The surface this nanobody covered is mostly one face of a helix, together with the loop leading into it, on a BRCT domain-containing protein from a Flavobacteriaceae bacterium. Small and greasy side chains lie in the middle of the patch, with lysines and glutamates around them.

The target sequence: MNTKESLQGKAIVISGVFEKYSRKELKAIIGEGGGKASSSISKNTSFILAGDKMGPNKKLKAEELNIEMIGEEEFIKKYI

The starting nanobody: QVQLQESGGGLVQAGGSLRLSCAASGTISRFIPMGWYRQAPGKQREWVAGILLRVFPKYADFVKGRFTISRDNAKNTVFLQMNSLKPEDTAVYYCNRYDRSTGEGEGPWGKGTQVTVSS

Here is the predicted structure of the unmutated complex.
């Protein structure tokens, strides 16, 4: 059973450092899936792909805008 | 579960070239890292090369400059172009999906394809 979700149309902020993929690789995966990687959190952000060393200002902004944060393992399970 | 079948092996003189193919029985997501492995008699299977999407290849140190991994998503096929082959490249070659951080194969192993390099 393929349970993978689609990246099509998703606006994703990549923040922090990751274990399995580089930020460049994650950006390419998102683009190949029809999404957009951006550096800025806005109310149009679908979710934040959060790695280690995510800065406190981005974390605070995500909480203020009620933007979901997911880690690398969850991203892989959902989309890859 | 997608089935993988390796082909393209054979007997070749040292310095020669071979192109291995890894055909899938169904669609392999272009997001899944795919890799090549090899196993010589009496040795453990070792990672040779891997590719993410079509543009992020990685190679084991012993390969540097001699082999090129590629994939064709329309054909559900991954390739290994092997140039400047040496007798120490003699092994059964396998493809598999793999964990990009550990290099370990994550799916079932196929029968592989024998590569024999004569001096």
């Amino acid at each position: 059973m393929n349970t993978k979700e689609s990246l099509q149309g998703k606006a994703i902020v990549i923040s922090g450092v990751f274990e399995k993929y580089s930020r460049k690789e994650l950006k390419a995966i998102i683009g190949e899936g029809g999404g957009k990687a951006s550096s800025s959190i806005s109310k149009n952000t679908s979710f934040i792909l959060a790695g280690d060393k995510m800065g406190p200002n981005k974390k605070l902004k995500a909480e203020e805008l009620n933007i979901e944060m997911i880690g690398e393992e969850e991203f892989i399970k959902k989309y890859i | 579960q997608v089935q993988l079948q390796e082909s393209g092996g054979g007997l070749v003189q040292a310095g020669g070239s071979l192109r291995l193919s890894c055909a899938a029985s169904g669609t392999i997501s272009r997001f899944i890292p795919m890799g090549w492995y090899r196993q010589a008699p009496g040795k453990q299977r070792e990672w040779v090369a891997g590719i993410l999407l079509r543009v992020f290849p990685k190679y084991a140190d012993f390969v540097k400059g001699r082999f090129t991994i590629s994939r064709d998503n329309a054909k559900n096929t991954v390739f290994l172009q092997m140039n400047s082959l040496k007798p120490e490249d003699t092994a059964v070659y396998y493809c598999n999906r793999y964990d990009r951080s550990t290099g370990e194969g994550e799916g079932p192993w196929g029968k592989g394809t024998q590569v024999t390099v004569s001096s």

On the target, the helix supplies Lys24, Glu25, Ala28, Ile29, Glu32 and Gly33, and the loop supplies Lys20 and Tyr21. Nanobody residues are numbered sequentially along the chain, not by an antibody scheme. All structures here were computed, and every change in binding comes from a model's assessment of the interface, not from an experiment. Each mutant was built on the running best and compared with it.

The first mutant combined R30Y in CDR1 with D99Y in CDR3. The nanobody's Arg30 had lain against the target's Glu32, forming a salt bridge to its side chain and a hydrogen bond to its backbone, while Asp99 had paired with the target's Lys20. Predicted binding suffered badly, and the starting design stayed in place. The model could not settle on a bound arrangement. Removing charge pairs at both ends of the patch is a plausible cause, though the blame cannot be divided between the mutations.

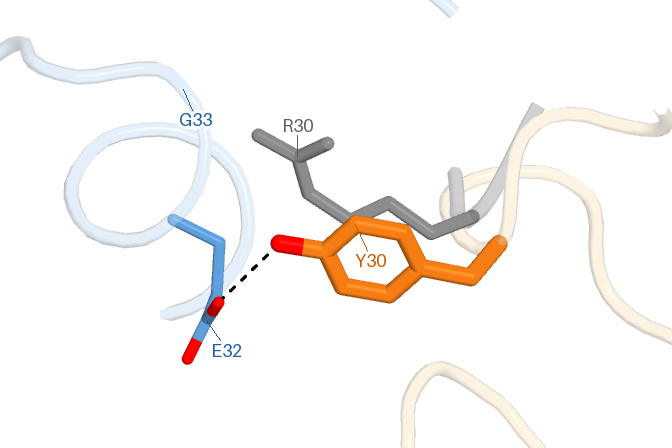
R30Y beside the target's Glu32 and Gly33, with the old side chain in gray, the new one in orange and target residues in blue. These views use one predicted model apiece and draw its polar contacts as dashes; some don't hold up in repeat predictions, and the text doesn't count them.

I32Q changed a CDR1 isoleucine that had no lasting contact with the target. The variant's predicted grip was tighter than before, and it became the running best. The new Gln32 only grazed the target's Ile80, and Arg30 lost its salt bridge to the target's Glu32, so the contacts do not explain the gain. A polar side chain may simply suit this peripheral spot.

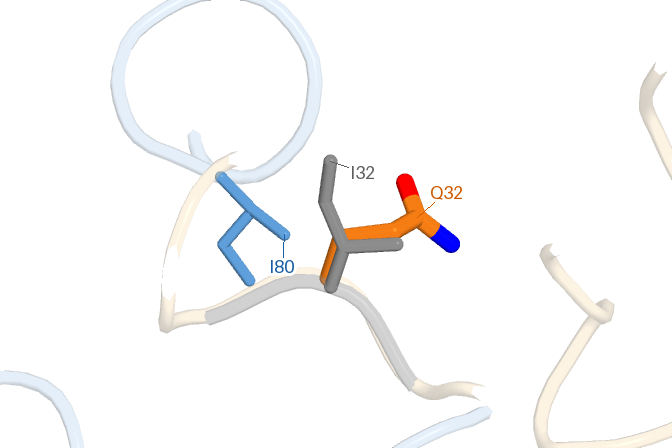
I32Q with the target's Ile80.

D99W put a tryptophan in place of the aspartate that rested against the target's Lys20 and paired with its charge. The computed verdict was destabilizing for binding, and the mutation was dropped. Trp99 lay against Lys20 and reached the target's Ile76, and the Arg30 salt bridge returned, but the charge pair with Lys20 was gone. The extra hydrophobic contact apparently could not make up for it.

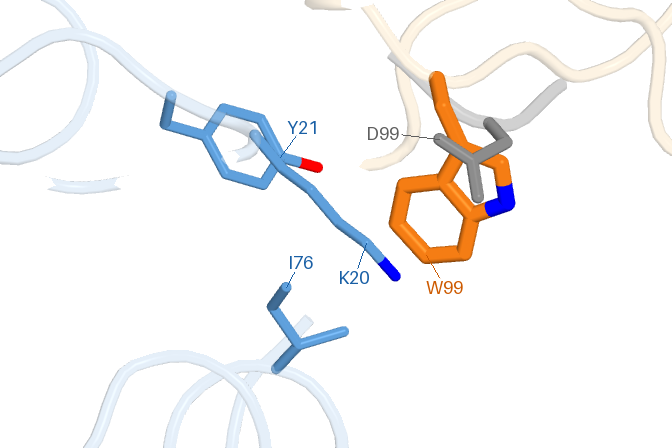
D99W with the target's Lys20, Tyr21 and Ile76.

F31L shrank a CDR1 phenylalanine that had spread across the target's Leu7, Ile29, Glu32, Gly33 and Ile80. Predicted binding improved, and the mutation was carried forward alongside I32Q. Leu31 covered less ground, touching Ile29 and Glu32, while neighboring Arg30 recovered its salt bridge to Glu32. Leucine may keep the useful hydrophobic contact while letting the loop sit more comfortably on the helix.

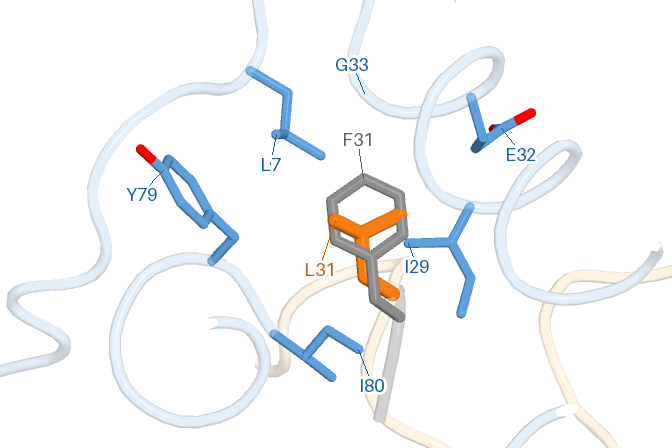
F31L among the target's Leu7, Ile29, Glu32, Gly33, Tyr79 and Ile80.

P57T replaced a CDR2 proline that made no regular contact with the target. The modelled grip was about as tight as before, and the running best was unchanged. Thr57 also stayed clear of the target, which suggests that the interface did not depend on the proline's rigidity.

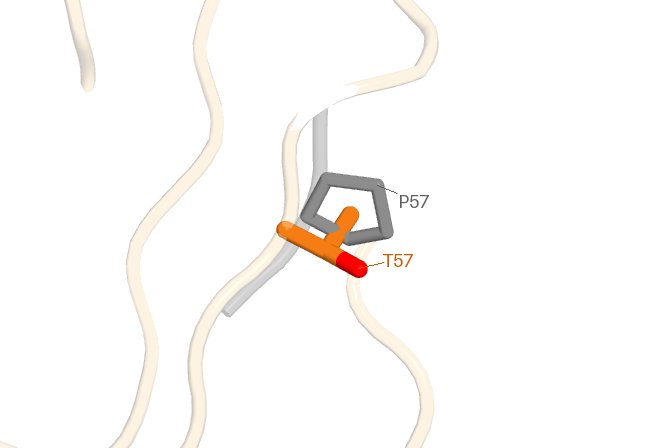
P57T, with no target residue near enough to draw.

L53A trimmed a CDR2 leucine that sat on the target's Ala28, Ile29 and Glu32. The change was predicted to weaken binding and was not kept. Ala53 reached only Glu32, whose salt bridge passed from the nanobody's Arg30 to its Arg54. A lone methyl group was probably too short to cover the hydrophobic middle of the helix.

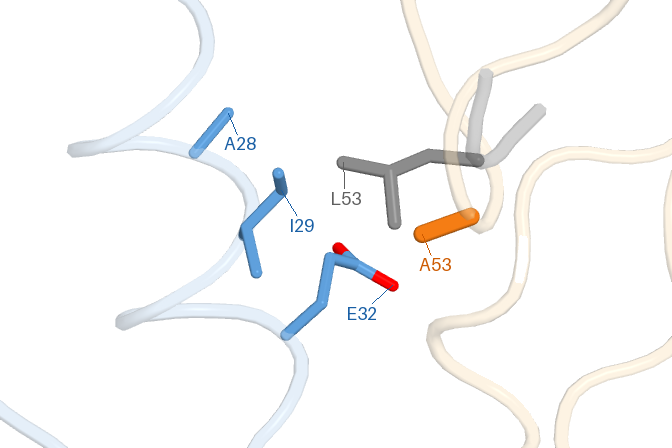
L53A facing the target's Ala28, Ile29 and Glu32.

K58R exchanged one positive side chain for another in CDR2, where the lysine had no consistent partner on the target. Predicted binding was essentially unaffected, so lysine stayed. Arg58 did form a salt bridge with the target's Glu25. That glutamate was already paired with the nanobody's Arg100, which may be why another partner added so little.

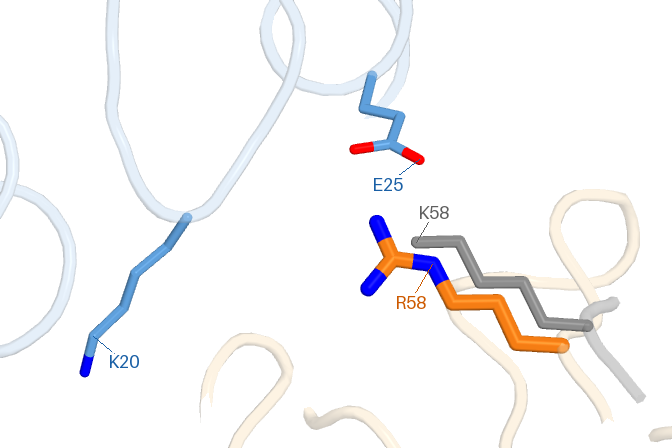
K58R with the target's Lys20 and Glu25.

S101G removed the side chain of a CDR3 serine that leaned on the target's Lys20. The computed grip tightened, and this mutant took over as the running best. Gly101 hardly brushed Lys20, but Arg100 next door now lay against it. Glycine's small size and flexible backbone may have let the loop settle around the lysine.

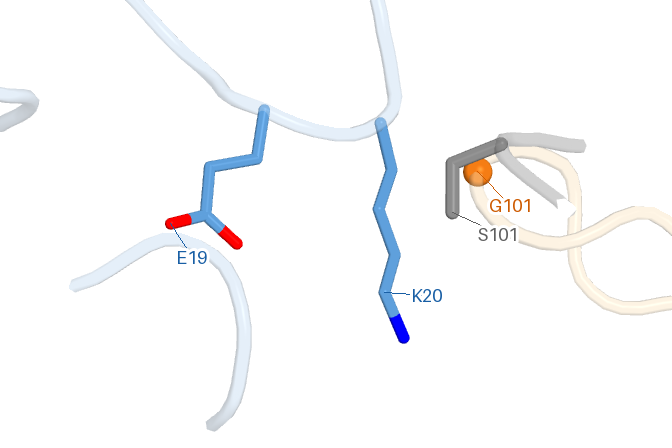
S101G near the target's Glu19 and Lys20.

D99F brought a phenylalanine to the position where aspartate was still nestled against the target's Lys20 in a salt bridge. The prediction was strongly destabilizing for binding, and Asp99 was retained. Phe99 found no lasting contact with the target. Together with the tryptophan result, this suggests that the position is valuable for its negative charge, which an aromatic ring cannot supply.

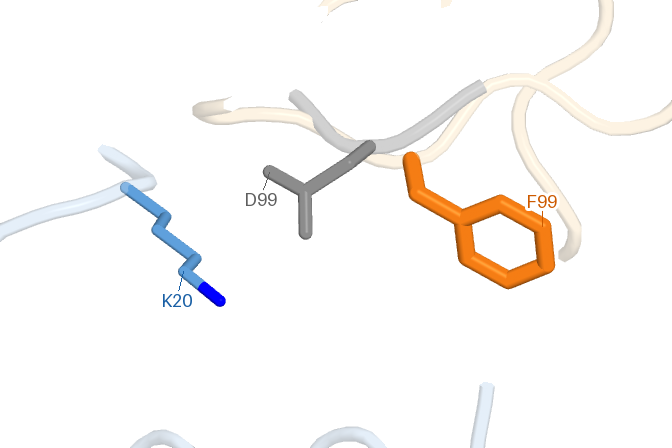
D99F with the target's Lys20.

G105A added a methyl group to a CDR3 glycine that lay off the interface. Binding was predicted to stay much the same, and the mutation was left behind. Ala105 did not engage the target either. Arg100 lost its contact with the target's Lys20 at no evident cost, so that contact is probably not the whole explanation for the earlier gain from S101G.

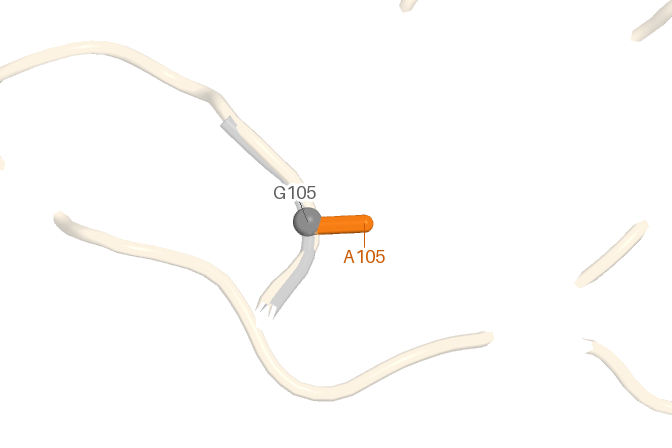
G105A, with no target residue within drawing range.

F56L and G101Y came as a pair. In CDR2, Phe56 had covered the target's Lys24, Glu25 and Ala28, while in CDR3, Gly101 only skimmed Lys20. The variant's predicted grip was far looser than before, and neither mutation was kept. No reliable bound structure emerged. Leucine may have covered the helix poorly, or tyrosine may have crowded the loop, and this mutant cannot distinguish the two.

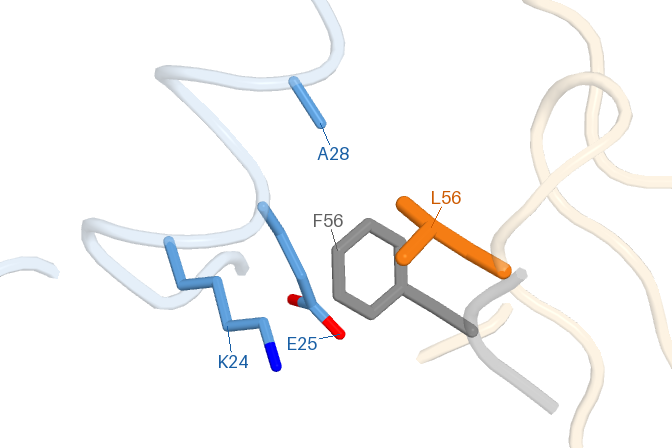
F56L with the target's Lys24, Glu25 and Ala28.

F56D changed that phenylalanine alone, putting a short acid where the ring had lain across the target's Lys24, Glu25 and Ala28. The model judged it highly unfavorable for binding, so Phe56 remained. The nanobody could no longer be placed on the target with any certainty. A ring can rest on alanine and on the hydrocarbon stems of lysine and glutamate. Aspartate offers little such surface, and although Lys24 might attract it, Glu25 would likely repel it.

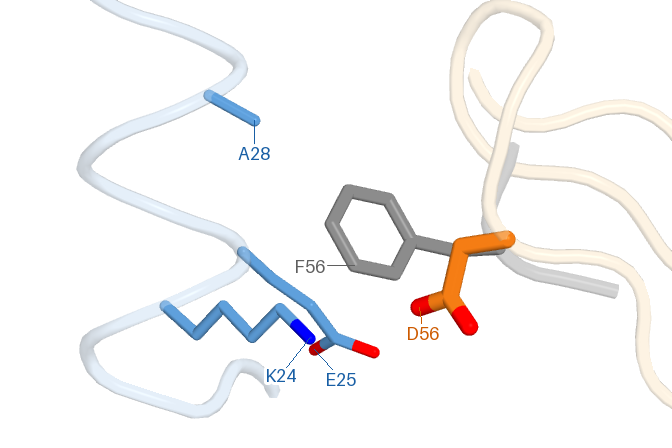
F56D with the target's Lys24, Glu25 and Ala28.

I28T made a CDR1 isoleucine more polar at a position with no steady hold on the target. Predicted binding hardly moved, and the running best stood. Thr28 likewise found no partner, so the choice between these two branched side chains seemed to matter little here.

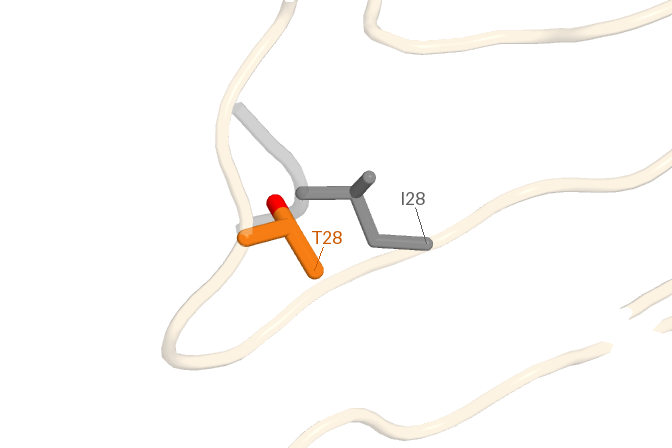
I28T, with no target residue close enough to show.

L53F and F56I altered two CDR2 hydrophobes at once. Leu53 was by then touching the target's Ala28 and Glu32, and Phe56 its Lys24, Glu25 and Ala28. The modelled grip loosened sharply, and both mutations were discarded. The model found no trustworthy way to dock this mutant. Both new residues were still hydrophobic, which suggests that shape matters too, although either mutation could have been responsible.

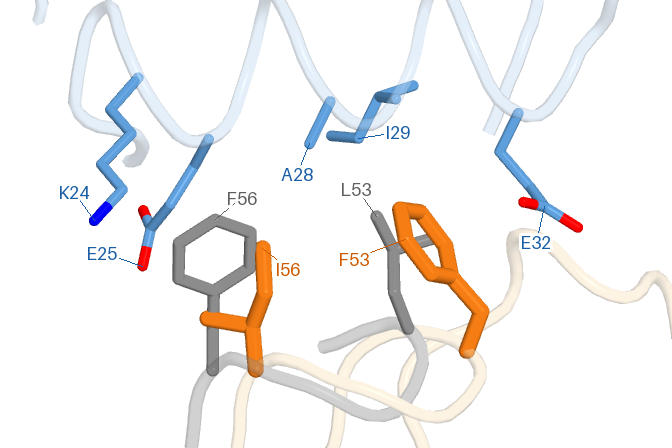
L53F and F56I over the target's Lys24, Glu25, Ala28, Ile29 and Glu32.

R54T in CDR2 and E106L in CDR3 replaced two charged residues, neither in regular contact with the target. The computed verdict was stabilizing for binding, and the pair joined the running best. Thr54 and Leu106 made no steady contacts of their own, and Arg100 came away from the target's Lys20. The contacts leave this gain unexplained, and neither mutation can be credited alone.

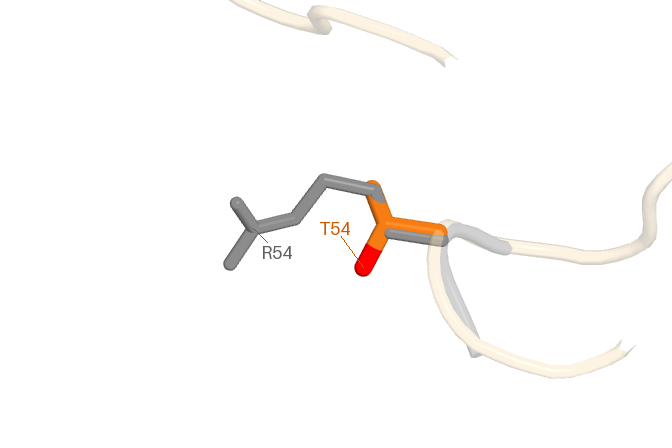
R54T, with no target residue near enough to appear.

G101D placed an acid in CDR3 where glycine had been in only faint contact with the target's Lys20. Predicted binding fell steeply, and glycine was kept. Asp101 did lie against Lys20 and form a salt bridge, and Leu53 regained the target's Ile29. However, Arg30 lost its hydrogen bond to the backbone of Glu32, Pro33 left the target's Tyr21, and Asp99 no longer sat snugly against Lys20. The new charge pair seems to have come at the price of shifting the nanobody on the patch.

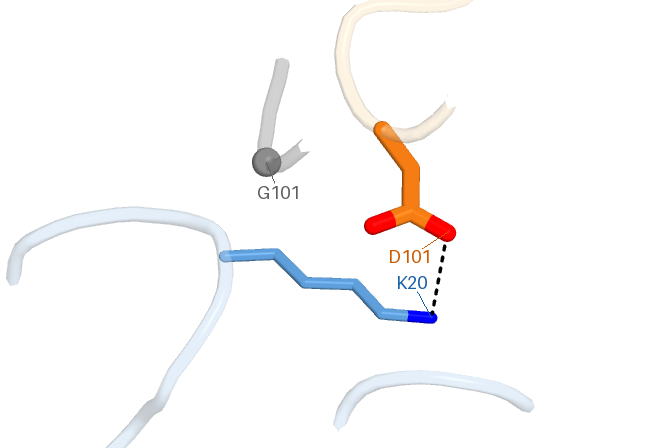
G101D with the target's Lys20.

L53N swapped the leucine resting on the target's Ala28 and Glu32 for a polar residue of similar size. The predicted grip was much looser than before, and Leu53 stayed. No dependable complex was modelled. An amide probably pays a penalty for giving up water against this nonpolar stretch of helix, which agrees with the alanine result in pointing to a need for a substantial hydrophobic side chain.

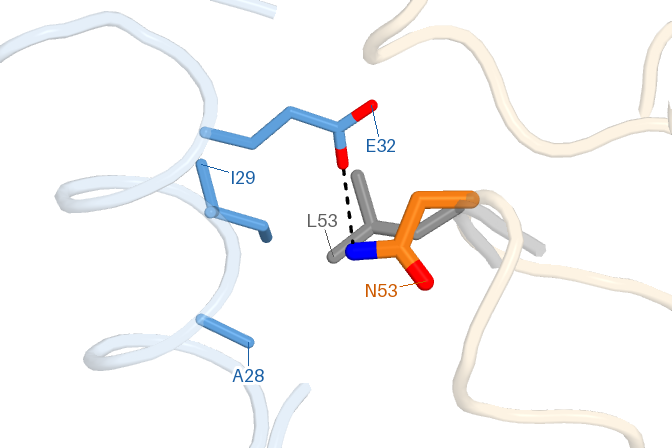
L53N facing the target's Ala28, Ile29 and Glu32.

The best design overall carried F31L, I32Q, R54T, S101G and E106L. Its predicted binding was far better than that of the starting nanobody, and the model was confident about its interface.

The final sequence: QVQLQESGGGLVQAGGSLRLSCAASGTISRLQPMGWYRQAPGKQREWVAGILLTVFPKYADFVKGRFTISRDNAKNTVFLQMNSLKPEDTAVYYCNRYDRGTGEGLGPWGKGTQVTVSS

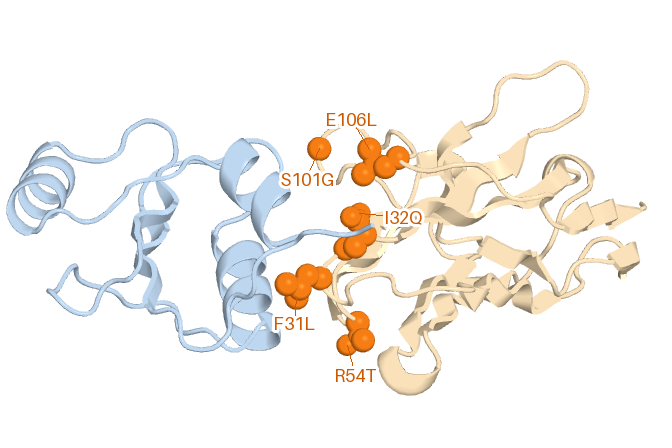
The final complex, with the target in pale blue, the nanobody in pale orange and the side chains that differ from the start as orange spheres.

For this target, the predictions favor a binder with a well-fitted hydrophobic center. In the final nanobody, Leu53 covered the target's Ala28 and Glu32, and Phe56 lay across Lys24, Glu25 and Ala28. Leu31, preferred over phenylalanine, met Ile29, Glu32 and Gly33. Leu52 touched Tyr21, Glu25 and Ile29, and Pro33 rested on Tyr21, though neither of these two nanobody positions was varied.

Around that center, the predictions favor complementary charges, with the best evidence for an acid at nanobody position 99 facing the target's Lys20. Arg30 paired with Glu32 and hydrogen-bonded to its backbone, and Arg100 paired with Glu25 while touching Tyr21, but neither arginine was tested alone. Near the interface, glycine was preferred at nanobody position 101 and glutamine at position 32.

The changes to avoid, by these predictions, are aromatic rings at nanobody position 99, a tiny or polar residue at 53, and aspartate at 56 or 101. Adding a salt bridge to a target residue that already had a partner brought no predicted benefit in the mutants that did so at positions 58 and 101.